The site on this MBL fold metallo-hydrolase from Streptomyces posed a problem of mixed chemistry. Its helical and strand surfaces placed leucines, valines, a proline and a tryptophan among acidic and basic side chains. Covering nonpolar groups is generally advantageous, whereas taking water away from a charge is costly unless the binder offers a polar partner in exchange.

Target sequence: MAVRLTLVSGERTGMVSLWESGAASLLFIDTGTEHTWQDDLVLTSEHDLPRILVPLVKLVEAAADGR

Starting antibody Fv: VH: EVQLVESGGGLVQPGGSLRLSCAASGFTLSSFYMNWVRQAPGKGLEWVGEIFSKILSYTTHYAESVKGRFTISRDDSKNSLYLQMNSLKTEDTAVYYCARDHGGGPGASEDEYRTAPWGQGTTVTVSS VL: DIVMTQTPLSLSVTPGQPASISCKSSQSLLSSFGTNFLNWVLQKPGQSPQRLIYEASNRASGVPDRFSGSGSGTDFTLKISRVEAEDVGVYYCMQDYYLGTFGQGTKLEIK

A model of the two together, with the target as the first chain:
Amino acid sequence: MAVRLTLVSGERTGMVSLWESGAASLLFIDTGTEHTWQDDLVLTSEHDLPRILVPLVKLVEAAADGR
Amino acid sequence: EVQLVESGGGLVQPGGSLRLSCAASGFTLSSFYMNWVRQAPGKGLEWVGEIFSKILSYTTHYAESVKGRFTISRDDSKNSLYLQMNSLKTEDTAVYYCARDHGGGPGASEDEYRTAPWGQGTTVTVSS
Amino acid sequence: DIVMTQTPLSLSVTPGQPASISCKSSQSLLSSFGTNFLNWVLQKPGQSPQRLIYEASNRASGVPDRFSGSGSGTDFTLKISRVEAEDVGVYYCMQDYYLGTFGQGTKLEIK
């Protein structure tokens, strides 16, 4: 079973998808700048998820791009 | 032991350029997000900018005071972080520190996650 | 920019007594996941800065348990339960939610 977390703020979207295997997929979309990236990884520690989420929140929720 | 060592500081005229380096040892830089912080003589700390790891596309952010003039980069294969400073102004005079963010990507150990080392600093003087 | 305001800017404390430093931000540092992006940093005389507290209340490795951080949103406090001679220095709060911003610093001295 997969769990998906989506963050949206203005023109930015961040997404983390998680599988029971520990596999994770990370996606970032900024439609204003047309910048998109994604990556896949395997979570091996209970702290791996916060380590990814904290900076993703910074990228999406706080208007970090020069604001 | 875990260390961050800055280098490349010196005396430069206004309008000049310098490139600072930060060499990491005792840990793998590629797992971590990194910051540059500066301190003008007799003043407090000022955040300069950050660079994320590969998982976050090496995204960088800068303080407004340096945006467009400074560029942060990293070379994970050399365990090194860089700060390219162009169009330097007298108000850029400071000790420059590199610092490891506690928030890293996967692969960081629990001890590394809770440790937040700072370098010893390198001095940049911008003067006519 | 998020403005960080520290009070007091100077503090003189008798050894063994408690100390408290306040930090207020111009906007909330609390994320939608319940994380406060607030750090406390100490710079001892003649030394590089060192992080004491991250995420408002978590002590960094090697930081004595007499240091504690509390607060959420816009109001944060650093407490030292029993000040010791080695605690002398300048204490900064620092937000890293939107870019980065330090407070003005609080100089702690032993009287």
């Amino acid at each position: 079973m997969a769990v998906r977390l989506t963050l949206v703020s203005g023109e930015r979207t961040g997404m983390v998808s998680l599988w029971e295997s520990g596999a994770a997929s990370l996606l970032f979309i900024d439609t204003g700048t047309e910048h998109t990236w994604q990556d896949d990884l395997v979570l091996t520690s209970e702290h791996d998820l916060p380590r990814i989420l904290v900076p993703l929140v910074k990228l999406v929720e706080a208007a970090a791009d020069g604001r | 032991e875990v260390q961050l060592v800055e280098s490349g500081g010196g005396l430069v005229q206004p309008g000049g350029s310098l490139r600072l380096s930060c060499a990491a040892s005792g840990f793998t830089l590629s797992s971590f997000y990194m910051n540059w912080v500066r301190q003008a003589p007799g003043k407090g700390l000022e955040w300069v900018g950050e660079i994320f790891s590969k998982i976050l596309s090496y995204t960088t952010h800068y303080a407004e005071s340096v945006k467009g003039r400074f560029t942060i980069s990293r070379d994970d294969s050399k365990n090194s972080l860089y700060l390219q400073m162009n169009s330097l102004k007298t108000e850029d005079t400071a000790v420059y520190y590199c610092a490891r963010d506690h928030g890293g990507g996967p692969g960081a150990s629990e001890d590394e996650y809770r440790t937040a080392p700072w370098g010893q600093g390198t001095t940049v003087t911008v003067s006519s | 920019d998020i403005v960080m305001t520290q009070t007091p800017l100077s503090l003189s404390v008798t050894p063994g007594q408690p100390a408290s430093i306040s930090c207020k931000s111009s906007q909330s540092l609390l994320s939608s996941f319940g994380t406060n992006f607030l750090n406390w940093v100490l710079q001892k005389p003649g030394q590089s800065p060192q992080r004491l507290i991250y995420e408002a209340s978590n002590r960094a490795s090697g930081v004595p348990d007499r240091f504690s951080g509390s607060g959420s949103g816009t109001d944060f406090t650093l407490k030292i339960s029993r000040v010791e001679a080695e605690d002398v220095g300048v204490y900064y709060c620092m937000q890293d939610y939107y870019l980065g911003t330090f407070g003005q610093g609080t100089k702690l001295e032993i009287k």

All structures and binding effects described here were predicted by computation, and none was measured in an experiment. The prefixes H: and L: mark the binder's heavy and light chains, and residues without a prefix belong to the target. Numbering is sequential along each chain. Each candidate was made from, and compared with, the best design so far, called the reference.

## Candidate 1: H:E110Y

The replacement H:E110Y in CDR-H3 was computed to be unfavorable. It exchanged a carboxylate for an aromatic ring, but neither the starting design nor this candidate could be placed reliably on the target, so contacts offered no explanation.

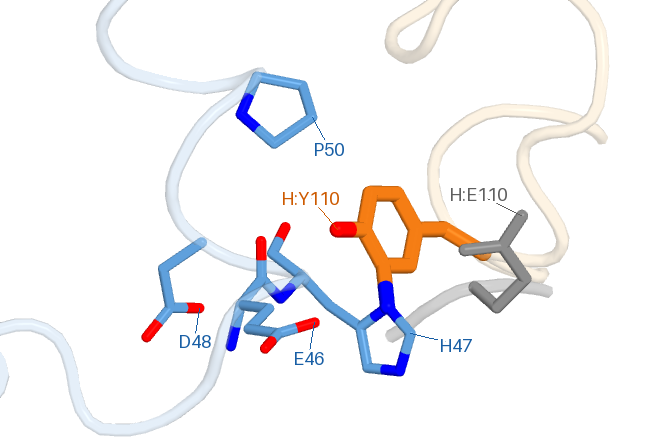
H:E110Y near target E46, H47, D48 and P50, with the old binder laid onto the new pose; the old side chain is gray, the new one orange and the target residues blue. Only one of the repeated predictions is pictured each time, with dashes for its possible hydrogen bonds; the text goes by what most predictions agree on, which may be fewer bonds.

## Candidate 2: H:Y33D and H:G104E

Together, H:Y33D in CDR-H1 and H:G104E in CDR-H3 underperformed the starting design in silico. They added negative charge while removing a ring and a flexible glycine. The binding geometry remained uncertain, and their effects could not be separated.

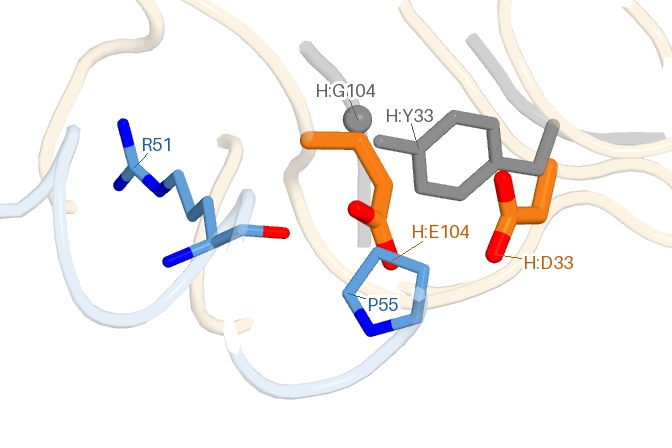
H:G104E and H:Y33D with target R51 and P55.

## Candidate 3: H:E110F

H:E110F was also computed to be unfavorable. Phenylalanine lacks tyrosine's hydroxyl, which suggested that this group alone had not caused the first result. Again there was no dependable model of the interface.

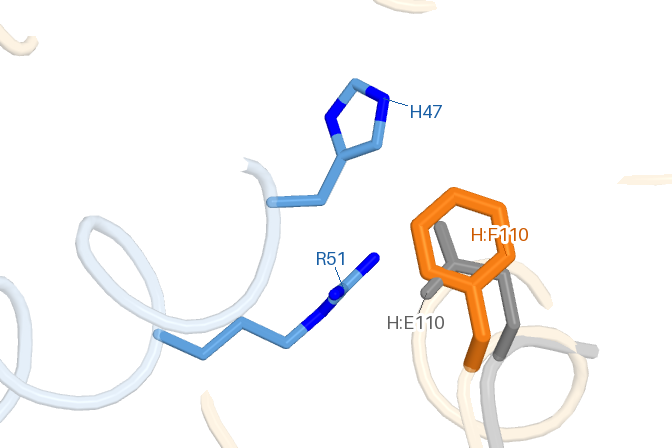
H:E110F beside target H47 and R51, with the old binder laid onto the new pose.

## Candidate 4: H:G104W and H:E110H

With H:G104W and H:E110H in CDR-H3, the Fv underperformed in silico. A bulky indole and an imidazole did not give it a well-defined position on the target, and the starting design remained the reference.

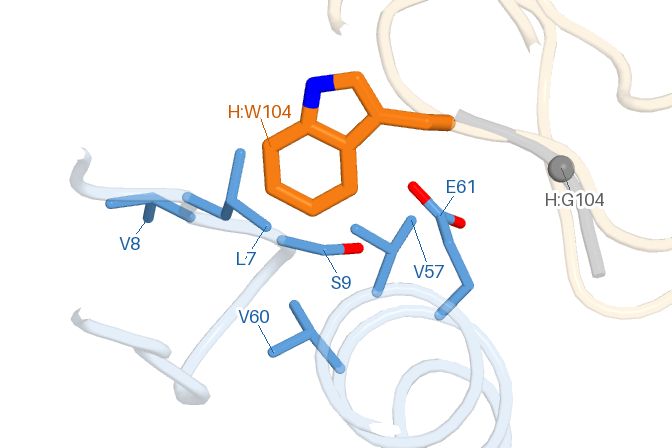
H:G104W with target L7, V8, S9, V57, V60 and E61, the old binder superimposed on the new pose.

## Candidate 5: L:F33I

L:F33I in CDR-L1 outperformed the reference in silico by a wide margin. The complex now had a credible geometry, in which L:I33 lay against the helical residues L53, V54 and V57. A compact, branched side chain plausibly fitted this aliphatic patch better than a broad ring, although the phenylalanine had no trustworthy contacts for comparison. This candidate became the reference.

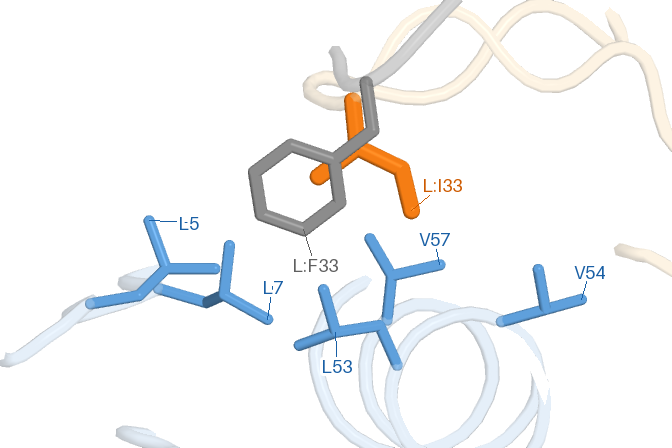
L:F33I among target L5, L7, L53, V54 and V57.

## Candidate 6: L:S31D

In the same loop, L:S31D was computed to be unfavorable. Aspartate kept the serine's contact with V57 but brought a negative charge close to E61, making repulsion a likely cause. Packing of L:F37 against V57 and of L:Y97 against E61 also disappeared. Gains elsewhere, including a salt bridge from H:E110 to R51, evidently did not compensate.

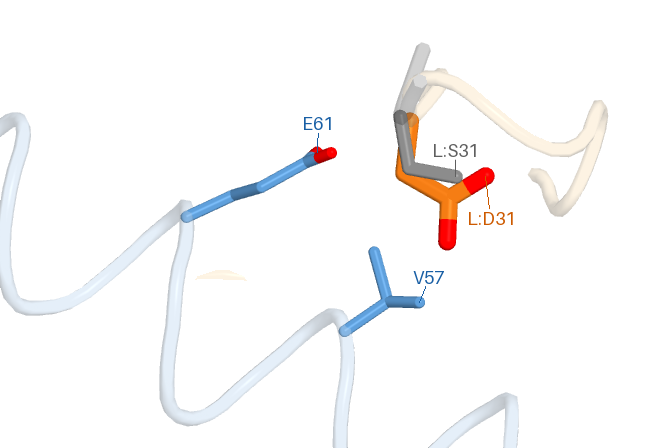
L:S31D next to target V57 and E61.

## Candidate 7: H:F52V and H:Y113E

The pairing of H:F52V in CDR-H2 with H:Y113E in CDR-H3 underperformed in silico. H:F52 had covered P55, K58 and L59, whereas the shorter valine made no consistent contact. H:E113 traded tyrosine's packing against R51 for a salt bridge, and H:D101 gained another with K58. Lost nonpolar coverage may have outweighed these ion pairs, but neither replacement was tested alone.

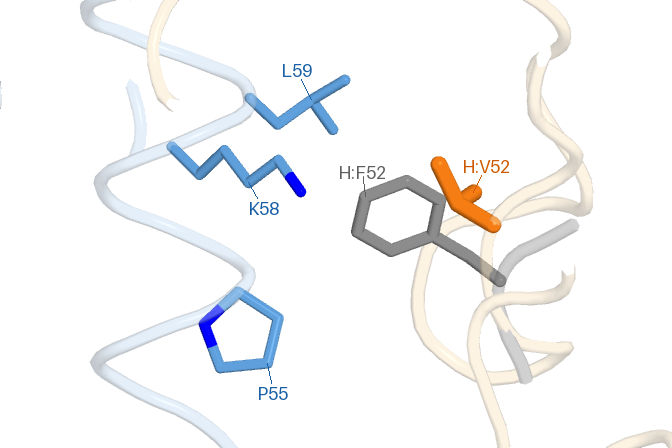
H:F52V facing target P55, K58 and L59.

## Candidate 8: H:I55L and H:L56F

The adjacent CDR-H2 replacements H:I55L and H:L56F were computed to be favorable. H:L55 retained the contacts with D39 and L41 and also reached L26. H:F56 kept the leucine's contacts with W37, P55 and L59 while adding target L26, I52 and L56. Farther away, L:Y98 met A63 and L:L99 met A64.

Fuller packing of the hydrophobic surface between strands and helix was a reasonable explanation, with the credit belonging to the pair. Both were carried forward.

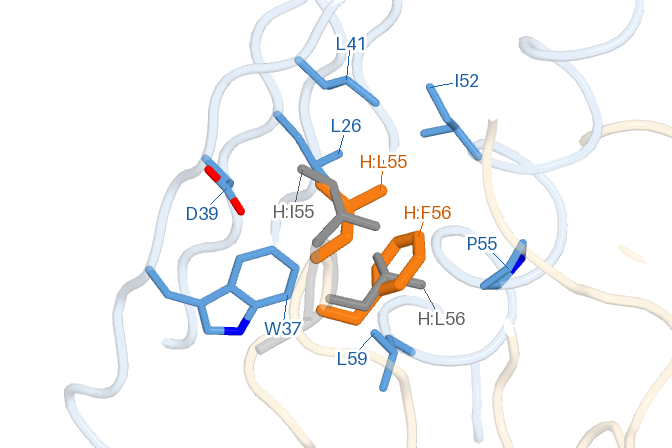
H:L56F and H:I55L with target L26, W37, D39, L41, I52, P55 and L59.

## Candidate 9: L:D96W

L:D96W in CDR-L3 performed about as well as the reference in silico and was not retained. Tryptophan added packing against V54 and K58, and the backbone hydrogen bond to K58 persisted. Such a bond need not depend on the side chain, which may explain the tolerance; the extra packing brought no evident benefit.

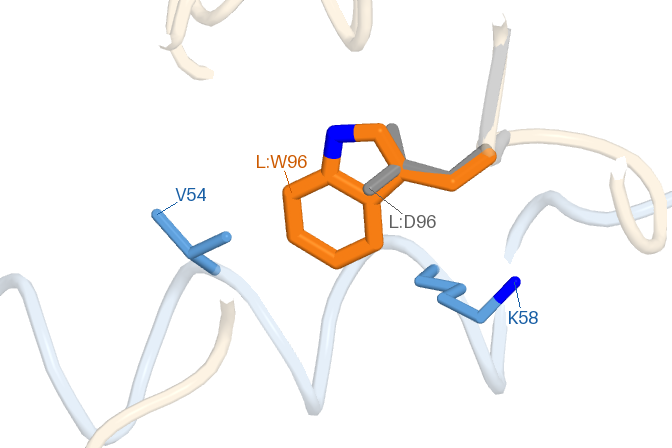
L:D96W beside target V54 and K58.

## Candidate 10: H:G103A

The computed effect of H:G103A in CDR-H3 was neutral. Glycine had only grazed R51 and P55, and alanine was similarly peripheral to V54 and P55, so the methyl apparently found little to cover. The light-chain contacts with A63 and A64 lapsed without clear cost. The reference kept its glycine.

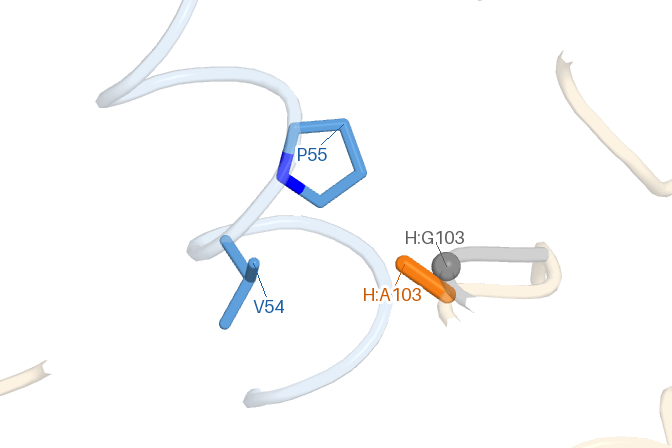
H:G103A near target V54 and P55.

## Candidate 11: L:S32I

The CDR-L1 replacement L:S32I underperformed in silico. Serine had hydrogen-bonded to E61 through both backbone and side chain. Isoleucine preserved the backbone bond and rested against L7 and E61, but had no hydroxyl to offer the carboxylate, which was probably a poor exchange. The contacts of L:Y97 with K58 and L:L99 with A64 were lost too.

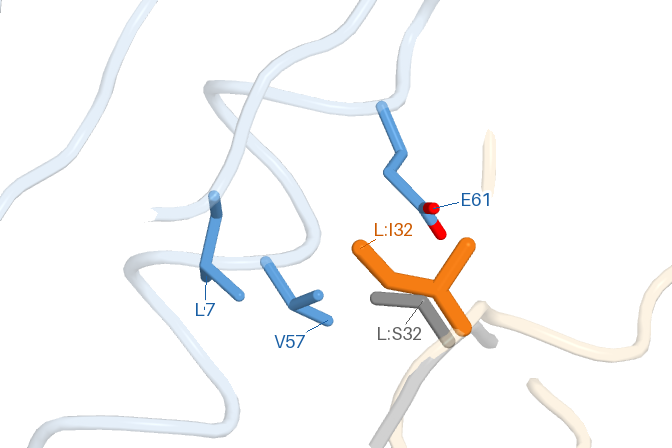
L:S32I with target L7, V57 and E61.

## Candidate 12: H:Y33N

H:Y33N in CDR-H1 outperformed the reference in silico and was carried forward. Tyrosine had rested against P55, which asparagine only brushed, and the light-chain contacts with A63 and A64 dropped away. These losses did not explain the improvement. Aspartate at this position in candidate 2 was no clean comparison, having come with another replacement in a different background.

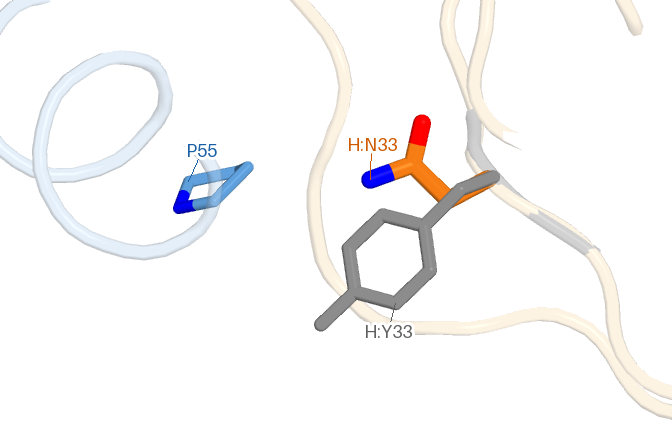
H:Y33N near target P55.

## Candidate 13: H:E110Y

Applied to the new reference, H:E110Y was computed to make little difference and was not kept. Glutamate had been at the fringe of H47 and R51, while tyrosine settled against H47. The same replacement had been unfavorable in the starting design, so its predicted effect depended on the surrounding sequence.

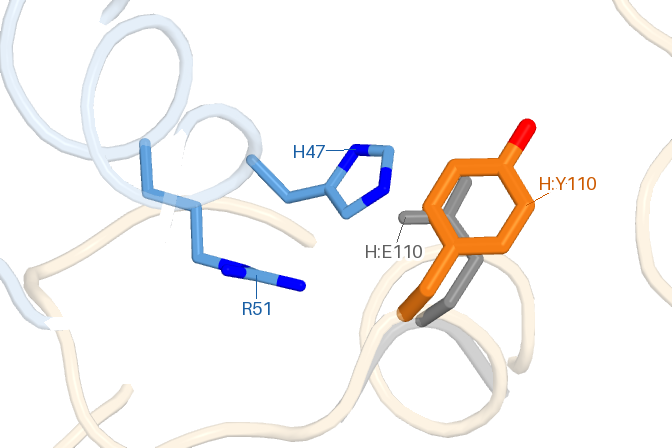
H:E110Y alongside target H47 and R51.

## Candidate 14: H:F52Y and H:S109H

A candidate carrying H:F52Y and H:S109H roughly matched the reference in silico. Tyrosine still covered P55 and L59, though no longer K58. In CDR-H3, histidine made a backbone hydrogen bond to R51, which serine had scarcely reached. Set beside candidate 7, this was consistent with a preference for a ring at H:52, although both comparisons involved a second replacement. Neither change was retained.

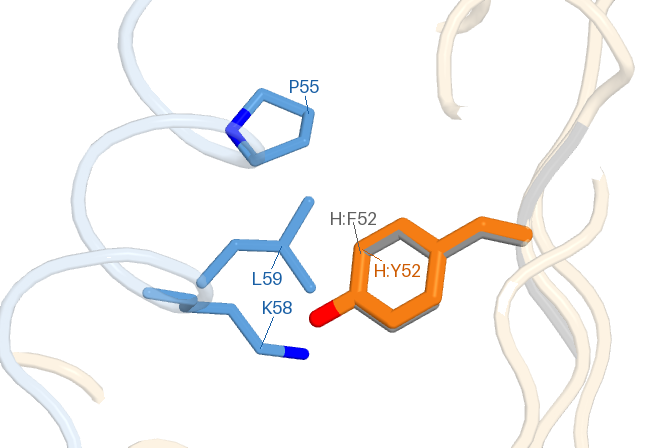
H:F52Y facing target P55, K58 and L59.

## Candidate 15: H:E50S and L:D96E

Combining H:E50S in CDR-H2 with L:D96E was computed to be strongly unfavorable. Both original residues had engaged K58, H:E50 through a salt bridge and L:D96 through a backbone hydrogen bond. Afterward the Fv could no longer be positioned reliably. A short, neutral serine cannot replace an ion pair, making that loss a plausible cause, though this candidate alone could not establish it.

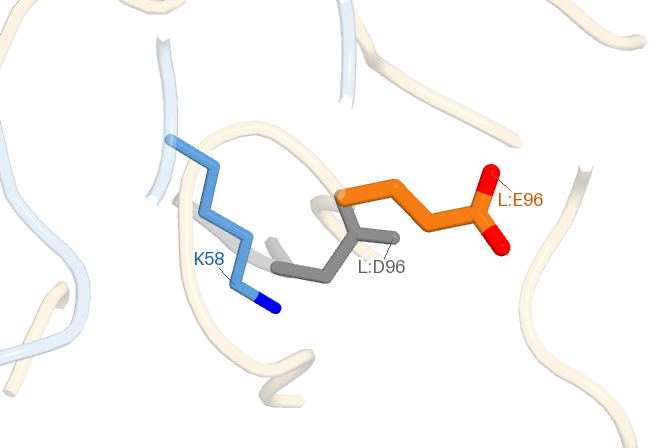
L:D96E near target K58, with the variant laid onto the earlier design's pose.

## Candidate 16: H:F56M and H:G104I

H:F56M together with H:G104I underperformed in silico. Methionine held on to target L26, W37, P55 and L56 but lost I52 and L59. H:I104 leaned against P55, whereas glycine had only skimmed R51. A slender, flexible chain may have filled the hydrophobic patch less well than the ring, but restricting the CDR-H3 backbone could also have contributed.

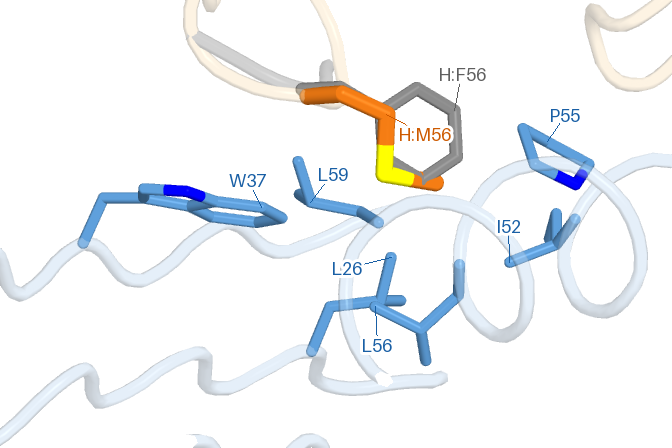
H:F56M among target L26, W37, I52, P55, L56 and L59.

## Candidate 17: H:F56R

On its own, H:F56R underperformed the reference severely in silico. Of the ring's nonpolar partners only L59 remained, and the arginine lay near the similarly charged R12. H:F52 also lost P55, H:L55 lost L41 and L:Y97 lost K58, while L:Y98 picked up R67. The charged group appeared unable to occupy the hydrophobic patch, with consequences across the interface.

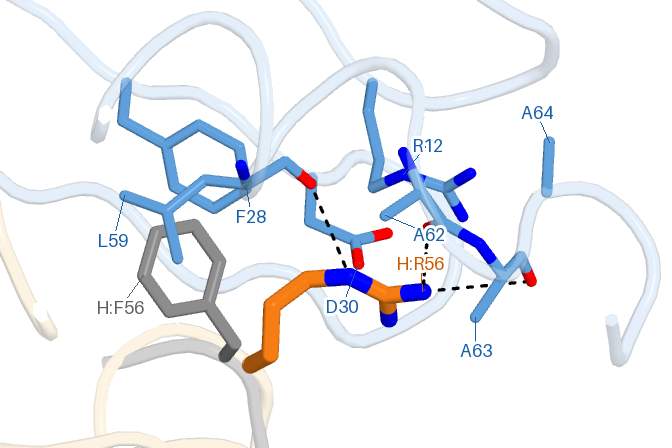
H:F56R with target R12, F28, D30, L59, A62, A63 and A64, the old binder superimposed on the new pose.

## Candidate 18: L:D96E

Alone, L:D96E was computed to be essentially neutral, and the reference stood. The longer acid preserved the backbone hydrogen bond to K58, as tryptophan had. This pointed to H:E50S and its lost salt bridge as the main liability in candidate 15, although an effect peculiar to the combination remained possible.

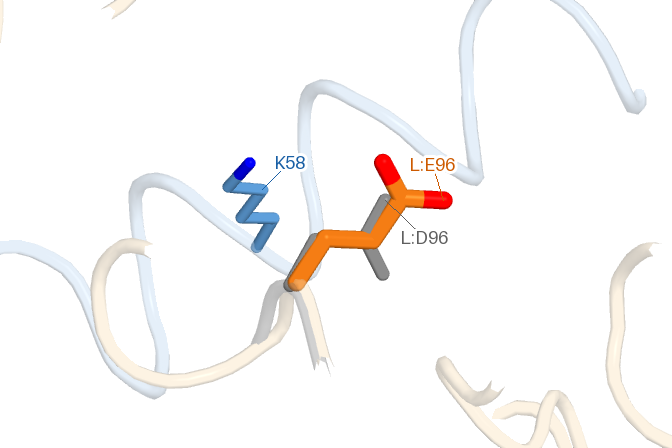
L:D96E beside target K58.

## The resulting design

Candidate 12 was the best overall, carrying L:F33I, H:I55L, H:L56F and H:Y33N. It far outperformed the starting design in silico, and its interface was predicted with moderate confidence.

Its sequence: VH: EVQLVESGGGLVQPGGSLRLSCAASGFTLSSFNMNWVRQAPGKGLEWVGEIFSKLFSYTTHYAESVKGRFTISRDDSKNSLYLQMNSLKTEDTAVYYCARDHGGGPGASEDEYRTAPWGQGTTVTVSS VL: DIVMTQTPLSLSVTPGQPASISCKSSQSLLSSIGTNFLNWVLQKPGQSPQRLIYEASNRASGVPDRFSGSGSGTDFTLKISRVEAEDVGVYYCMQDYYLGTFGQGTKLEIK

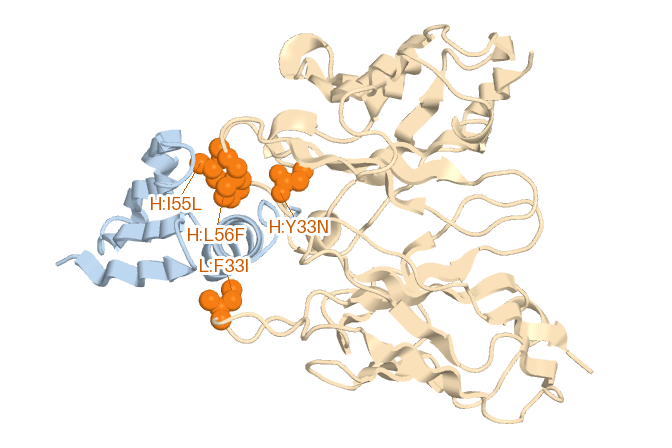
The whole final complex, with the target pale blue, the binder pale orange and the side chains that differ from the start as orange spheres.

The predictions favored well-fitted nonpolar side chains at two patches. One was L53, V54 and V57, where the branched L:I33 was much preferred to phenylalanine and was flanked by L:T35 and L:F37. The other ran from L26, W37 and L41 to I52, P55, L56 and L59. It suited leucine at H:55 paired with phenylalanine at H:56, probably helped by an aromatic ring at H:52.

Around that packing, the predictions favored polar partners for the target's charges: an acid at H:50 for K58, and a small hydrogen-bonding side chain at L:32 for E61, which L:Y97 also engaged. Asparagine was preferred to tyrosine at H:33 for reasons the contacts did not reveal. CDR-H3 covered the region around R51 through H:P106, H:A108 and H:Y113, but added bulk at H:103 or H:110 brought no predicted gain, nor did it at L:96.

The changes to avoid, on these predictions, were a positive charge at H:56, an acid at L:31 beside E61 and a hydrophobic replacement for the L:S32 hydroxyl. Paired replacements also argued, less directly, against shrinking H:F52 or removing the H:E50 carboxylate that met K58.